# Fitting a minibinder to the loops of an Ig-like domain

Oily side chains displayed on loops pose an awkward chemical problem. A binder can gain by shielding them from water, but it must follow an irregular surface without stranding the polar groups among them. The site here, on an Ig-like domain-containing protein from Mycobacteriales, was such a surface: mostly loops, rich in aromatic rings and prolines.

Target sequence: MRSLTKLAGAAFVGITAATMSIVGAGTASAVDYPAPVPVDPAAFLQGDVAYFSTGAANCSITPAGVVGCDLPGGEYLTQIPFAPVVYDVAIDVPWFPAHPTFGIGGPRGRAGSTPLGGSLSYGGATCYIGFKGSLNCSSMGHSFTVWTPYMTLS

Starting binder, a helical design of 88 residues: MDFMEGMKKLAKEAGMSKEEIEKLERFFEKAVEKTPKSQLEKLGFSLDYMLQMVIAKFIKNGASEEKMKKAYEEFEKLKKEFLEKYSQ

Structure prediction before any mutation:
Amino acid sequence: MRSLTKLAGAAFVGITAATMSIVGAGTASAVDYPAPVPVDPAAFLQGDVAYFSTGAANCSITPAGVVGCDLPGGEYLTQIPFAPVVYDVAIDVPWFPAHPTFGIGGPRGRAGSTPLGGSLSYGGATCYIGFKGSLNCSSMGHSFTVWTPYMTLS
Amino acid sequence: MDFMEGMKKLAKEAGMSKEEIEKLERFFEKAVEKTPKSQLEKLGFSLDYMLQMVIAKFIKNGASEEKMKKAYEEFEKLKKEFLEKYSQ
């Protein structure tokens, strides 16, 4: 799990994120890391739905763990030989993989939502920003990765 | 049952128009044409994407989860049979 962000509401989490930091003895540099820092979902809630944005995606997570993202610039789906462009993605049921929704059901996120800089867990889903700025979401045994201009589904 | 015959049945159940079904069939033809036999996994994913298009239509038309889950189960049988024959 990789993400760097603040730990709002850390009291509820009870676990201080691993810090990269500094420390003391001499200059043993913080282990640079890469593990995403948990964020407090409360900072992302609009009602009972968590909304967040990245440079490539506007996303939501419901209390039931439904994850959806709009991908307004499009992402090439390289798992198909001619790499069609995909403009949205969801994980919505456990019996079906992460998949595009082809615009059905309306927007999956809200442009300009709170930026995701760490690991957000809500409703049993987790989304985080990976080492090279990738967006990684999982829920219900399924996942997707957005690493512009590419994405993968499972 | 032939893969595309079975997929067209599912697409009709989802309420796809004749034009939408023709588009689905052209996608299938392109996926088969563009996928070398050594890349069976990519062909399998292309077939999964076809089901994703059908499921989106089921959702648009208000299909129950049970109906969509049944369609997925039928699709998995069609896919398995097709890929086994394709890989010979």

Each round made changes to the incumbent, the best design up to that point. All structures and all shifts in binding were computational predictions, and none was checked by measurement.

## Round 1: Lysine 42 to alanine, methionine 53 to arginine

Computed against the starting design, this pair of changes was positive for binding. Both positions, on binder helix 3, kept their target partners: Pro81 for residue 42 and Phe102 for residue 53.

The differences lay elsewhere. The binder's Ala31, Tyr49 and Gln52 picked up target Phe82, Pro84 and Pro100, respectively, while its Phe45 let go of Leu77, Ile80 and Leu153. Arginine's flat, charged tip can lie favorably against an aromatic ring, but neither change could be credited alone. Both were carried forward.

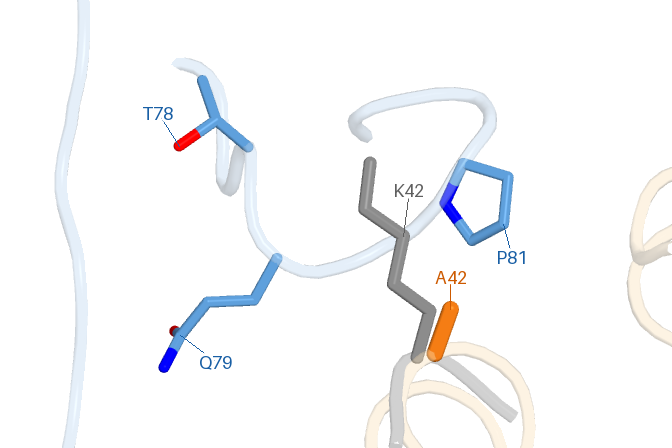
Lysine 42 (gray) to alanine (orange), with target Thr78, Gln79 and Pro81 in blue. In every panel, a dashed line is a polar contact in that particular model; the text goes by what most predictions agree on, which may be fewer bonds.

## Round 2: Glutamate 65 to tryptophan

The computed result was much weaker binding to the target. On binder helix 4, Glu65 had both rested against target Trp95 and hydrogen-bonded to it. Tryptophan touched Trp95 and neighboring Val93 but lost the bond, suggesting that extra oily contact was a poor substitute. Glutamate stayed.

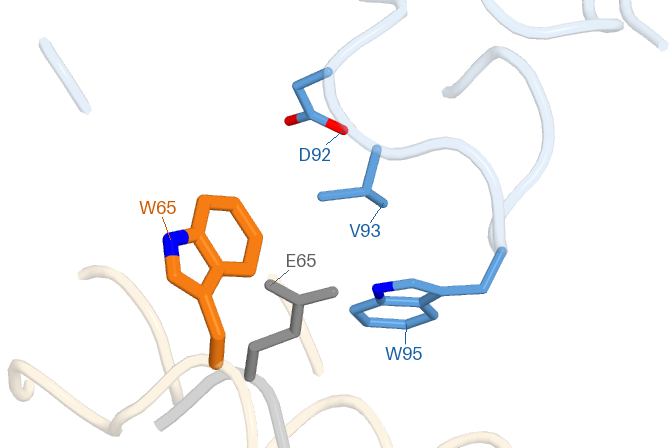
Glutamate 65 to tryptophan, beside target Asp92, Val93 and Trp95.

## Round 3: Phenylalanine 45 to leucine

Applied to the incumbent, this change strongly disfavored predicted binding and was dropped. Either side chain reached from helix 3 to target Gln79, so the contacts did not explain the loss. A broad ring may have filled the space better than a branched chain.

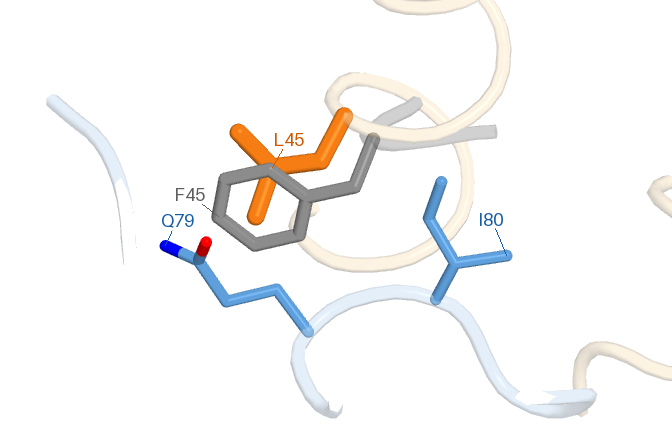
Phenylalanine 45 to leucine, near target Gln79 and Ile80.

## Round 4: Arginine 53 to alanine

This change seemed to hurt badly in the prediction. Alanine still met target Phe102, but the binder shifted on the target, and its Phe45 regained Ile80. The long arginine may have helped set how helix 3 sat on the loops, and it was retained.

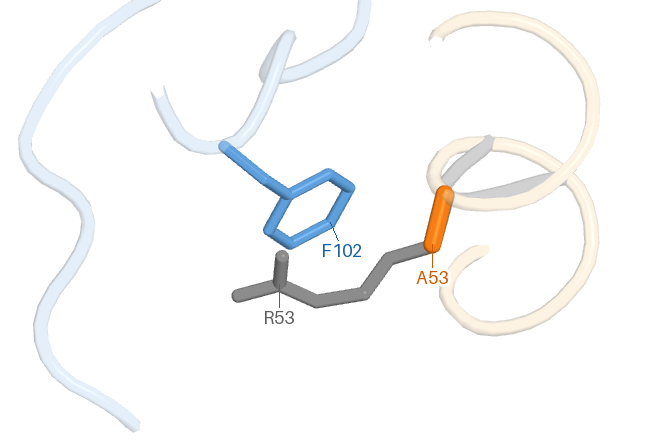
Arginine 53 to alanine at target Phe102, with the old binder laid onto the new pose.

## Round 5: Leucine 51 to methionine

Set against the incumbent, methionine came out positive for computed binding. Leu51, on helix 3, had leaned on target Phe96, whereas methionine only grazed it. The contacts left the gain unexplained, though a flexible, unbranched chain may have been easier to accommodate. Met51 joined the incumbent.

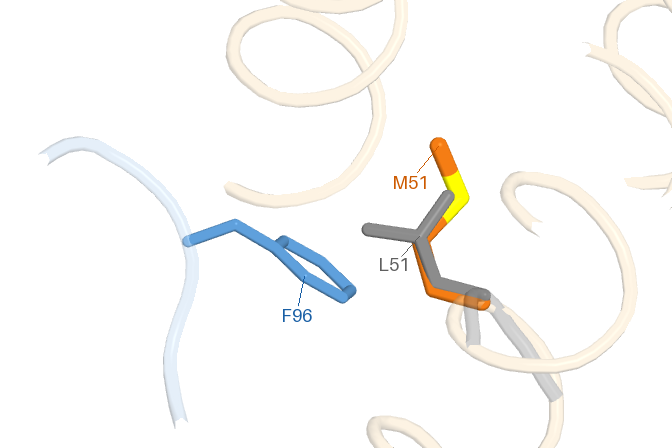
Leucine 51 to methionine, next to target Phe96.

## Round 6: Alanine 56 to tyrosine, methionine 68 to valine

Much weaker binding was computed for this pair. On helix 3, Ala56 had sat against target Phe102. Tyrosine instead reached His99, Thr101 and Ile104 and hydrogen-bonded to Asp92. On helix 4, shortening residue 68 nearly removed its contact with target Trp95.

The binder's Ala31, Gln52 and Ile59 also lost target Phe82, Pro100 and Ile104, respectively. Crowding at 56, a gap at 68, or both could have outweighed the new bond. Neither change was kept.

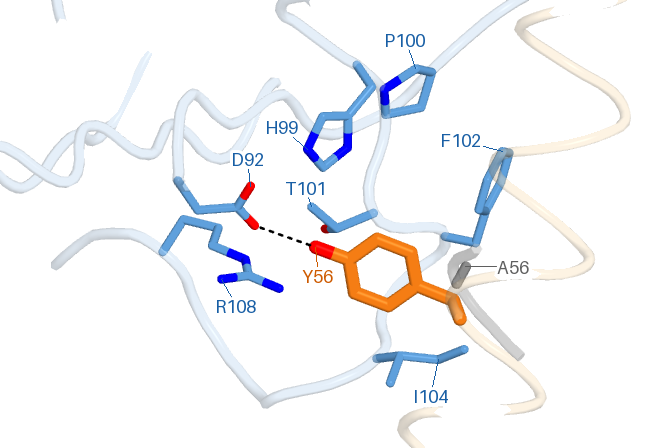
Alanine 56 to tyrosine, among target residues including Asp92, His99, Thr101, Phe102 and Ile104.

## Round 7: Lysine 60 to threonine

In the incumbent, threonine was predicted to disfavor binding sharply, so lysine stayed. Both touched target Ile104, leaving no clear cause in the contacts. Threonine is shorter and branches close to the backbone, which may have suited helix 3 poorly.

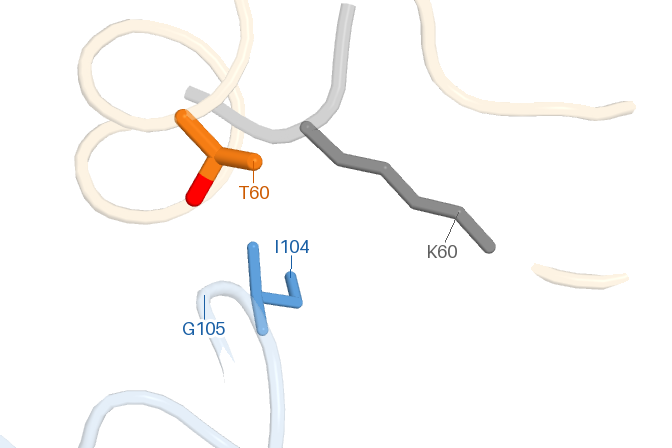
Lysine 60 to threonine, by target Ile104 and Gly105.

## Round 8: Lysine 30 to isoleucine

The change seemed to do little to predicted binding and was not adopted. From helix 2, both side chains lay against target Phe82. Lysine's hydrocarbon stem probably already offered the ring what isoleucine could.

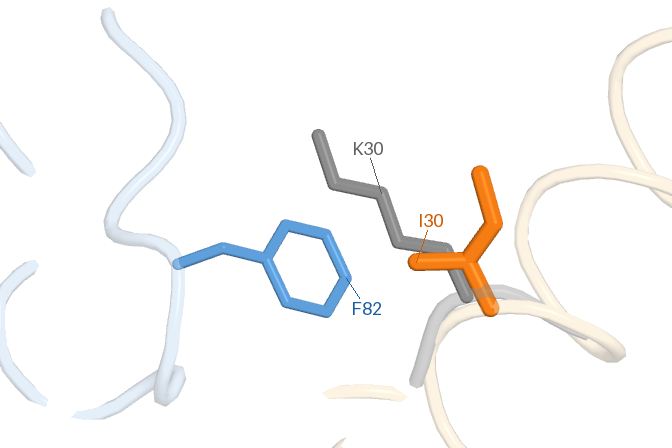
Lysine 30 to isoleucine, alongside target Phe82.

## Round 9: Lysine 30 to threonine, glutamate 65 to leucine

Computed against the incumbent, the combination was strongly negative for binding and was discarded. Thr30 preserved the contact with target Phe82, but Leu65 gave up the hydrogen bond to Trp95 and merely brushed that residue and Val93. The missing bond echoed round 2, although this pair alone could not apportion the damage.

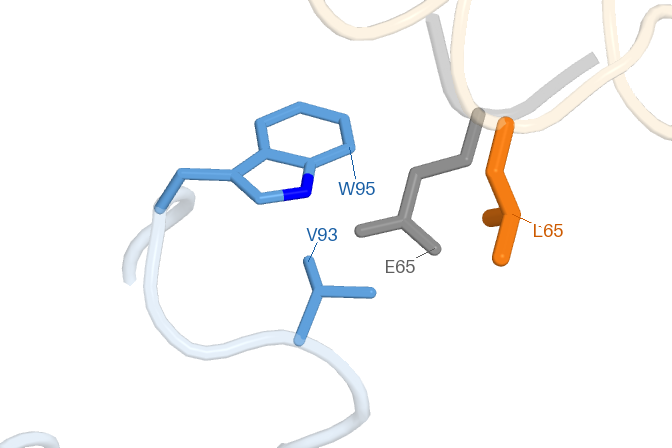
Glutamate 65 to leucine, with target Val93 and Trp95.

## Round 10: Glutamate 65 to lysine, tyrosine 72 to glutamate

The prediction was far weaker binding, and the incumbent stood. The variant could not be placed reliably on the target, so its contacts were unknown. Previously, both helix 4 residues had engaged target Trp95, with Tyr72 also covering Phe96. Removing a hydrogen-bond acceptor while trading a ring for a charge plausibly spoiled the match to this aromatic patch.

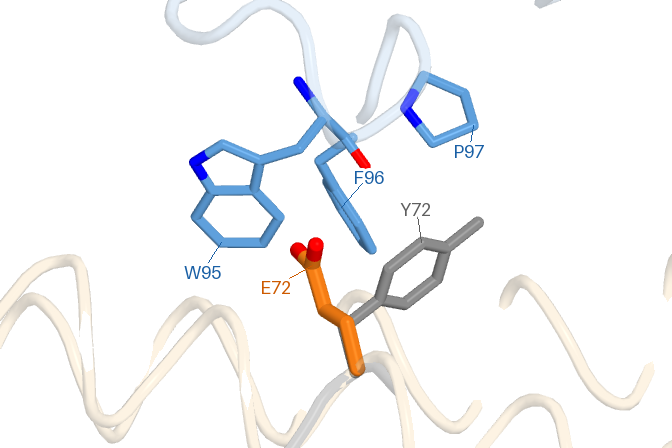
Tyrosine 72 to glutamate near target Trp95, Phe96 and Pro97, with the variant laid onto the earlier design's pose.

## Round 11: Isoleucine 59 to leucine

Applied to the incumbent, leucine was roughly neutral for modelled binding and was not kept. Ile59, on helix 3, had nestled against target Ile104, which leucine scarcely reached. That oily contact apparently contributed little.

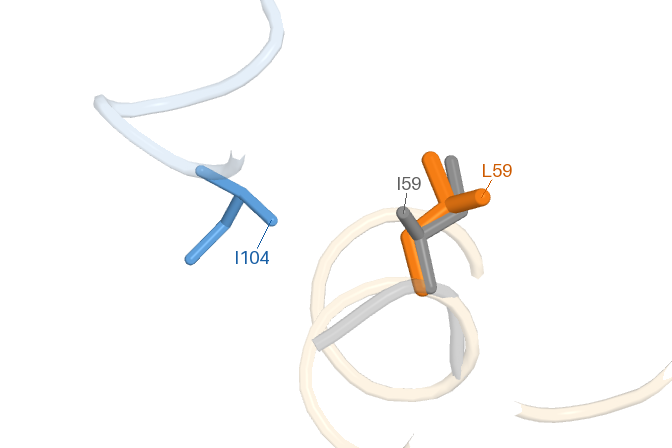
Isoleucine 59 to leucine, opposite target Ile104.

## Round 12: Tyrosine 49 to valine, glutamate 65 to phenylalanine

Together, these changes seemed to hurt predicted binding severely, and no trustworthy arrangement of the complex emerged. Tyr49, on helix 3, had spanned target Leu77, Ile80, Pro84 and Phe102, probably too wide an area for valine. Phenylalanine could not reproduce Glu65's hydrogen bond to target Trp95. Either loss might have been responsible, and both changes were dropped.

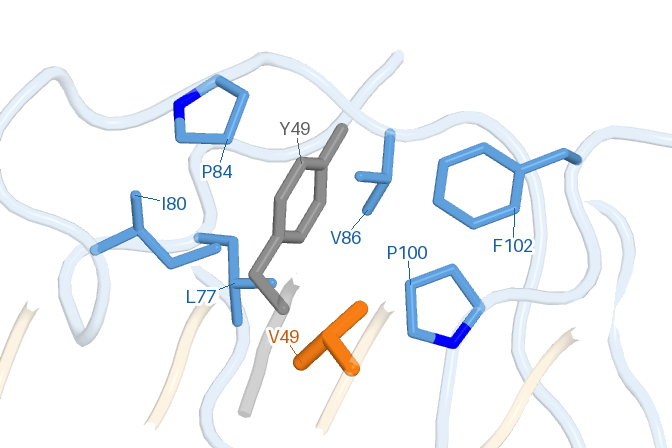
Tyrosine 49 to valine, amid target Leu77, Ile80, Pro84, Val86, Pro100 and Phe102.

## Round 13: Lysine 30 to arginine, isoleucine 59 to leucine

Compared with the incumbent, computed binding was essentially flat. Arginine took over lysine's contact with target Phe82, and Leu59 again only skimmed Ile104. This matched the tolerance seen in rounds 8 and 11, and the incumbent remained.

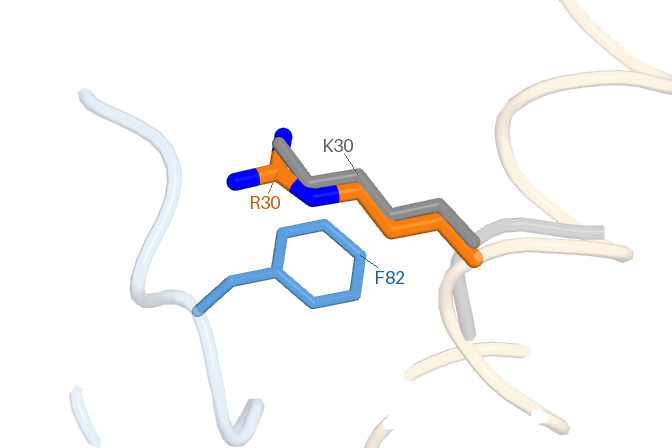
Lysine 30 to arginine, beside target Phe82.

## Round 14: Glutamate 65 to leucine

Weaker binding was computed for this change alone, so it was rejected. Leucine again lost the hydrogen bond and made only glancing contact with target Val93 and Trp95, while binder Ala31 parted from target Phe82. The result supported a role for the bond. The penalty was smaller than in round 9, hinting that Thr30 had added to the loss there.

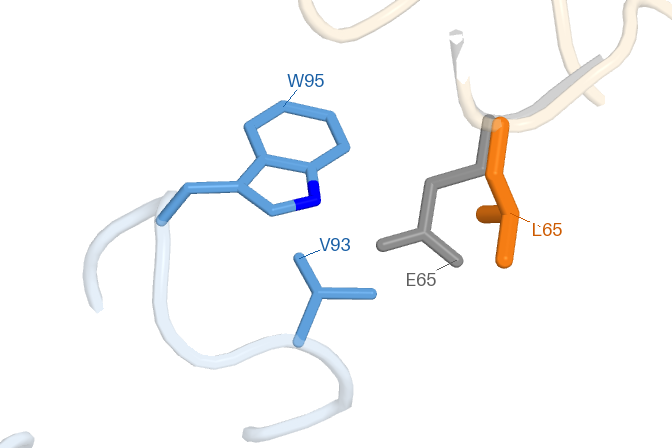
Glutamate 65 to leucine, near target Val93 and Trp95.

## Round 15: Lysine 69 to alanine

Placed in the incumbent, alanine was predicted to be about neutral for binding and was not carried forward. This helix 4 position touched target Trp95 either way, suggesting that lysine's length and charge were dispensable.

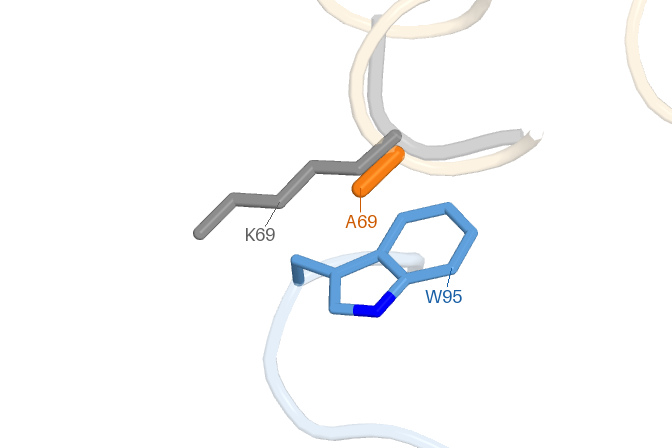
Lysine 69 to alanine, next to target Trp95.

## Round 16: Isoleucine 59 to lysine

The lysine change seemed to help predicted binding and was kept. Residue 59 exchanged its contact with target Ile104 for a salt bridge to Asp92 and a hydrogen bond to His99. A long, positively charged side chain could apparently use polar partners that neither isoleucine nor leucine could satisfy.

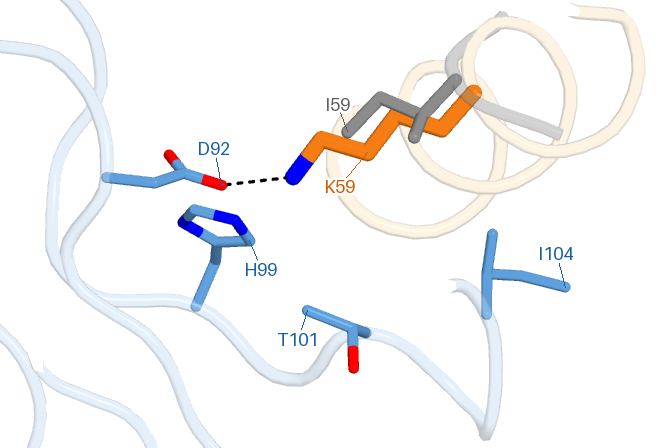
Isoleucine 59 to lysine, with target Asp92, His99, Thr101 and Ile104.

## The resulting design

The best design came from round 16, with predicted binding far better than the start and a confidently modelled interface. It carried four changes, all on helix 3: lysine 42 to alanine, leucine 51 to methionine, methionine 53 to arginine and isoleucine 59 to lysine.

Final sequence: MDFMEGMKKLAKEAGMSKEEIEKLERFFEKAVEKTPKSQLEALGFSLDYMMQRVIAKFKKNGASEEKMKKAYEEFEKLKKEFLEKYSQ

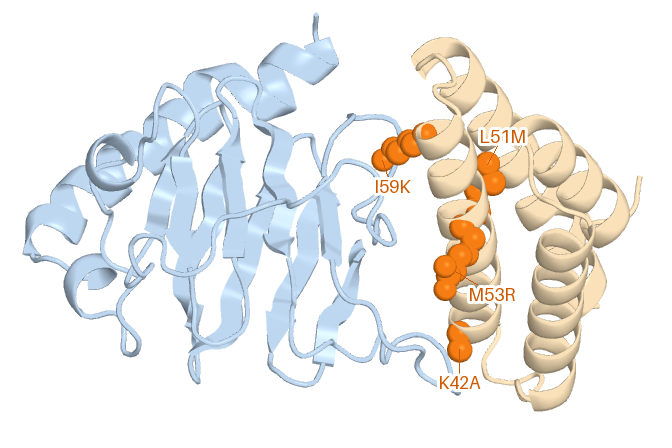
The final complex, with the target pale blue, the binder pale orange and side chains that differ from the start as orange spheres.

## What this target wanted

The predictions favored broad coverage of the oily loops, combined with well-placed polar groups. On binder helix 3, that meant aromatic Phe45 against target Gln79, long Arg53 against Phe102, Lys60 against Ile104, and positive Lys59 reaching Asp92 and His99. Methionine was preferred to leucine at 51. On helix 4, they favored Glu65 as a hydrogen-bond partner for target Trp95: every variant that replaced it fared worse.

The binder's Tyr49 and Tyr72 rings, small Ala56 and longer Met68 also looked worth preserving, although each was changed only as part of a pair. There was more freedom at 30, which accepted isoleucine or arginine, and at 69, which accepted alanine.

The changes to avoid, according to the predictions, were shrinking binder residues 45, 53 or 60 and putting a hydrophobic side chain at 65, however oily its neighbors on the target looked.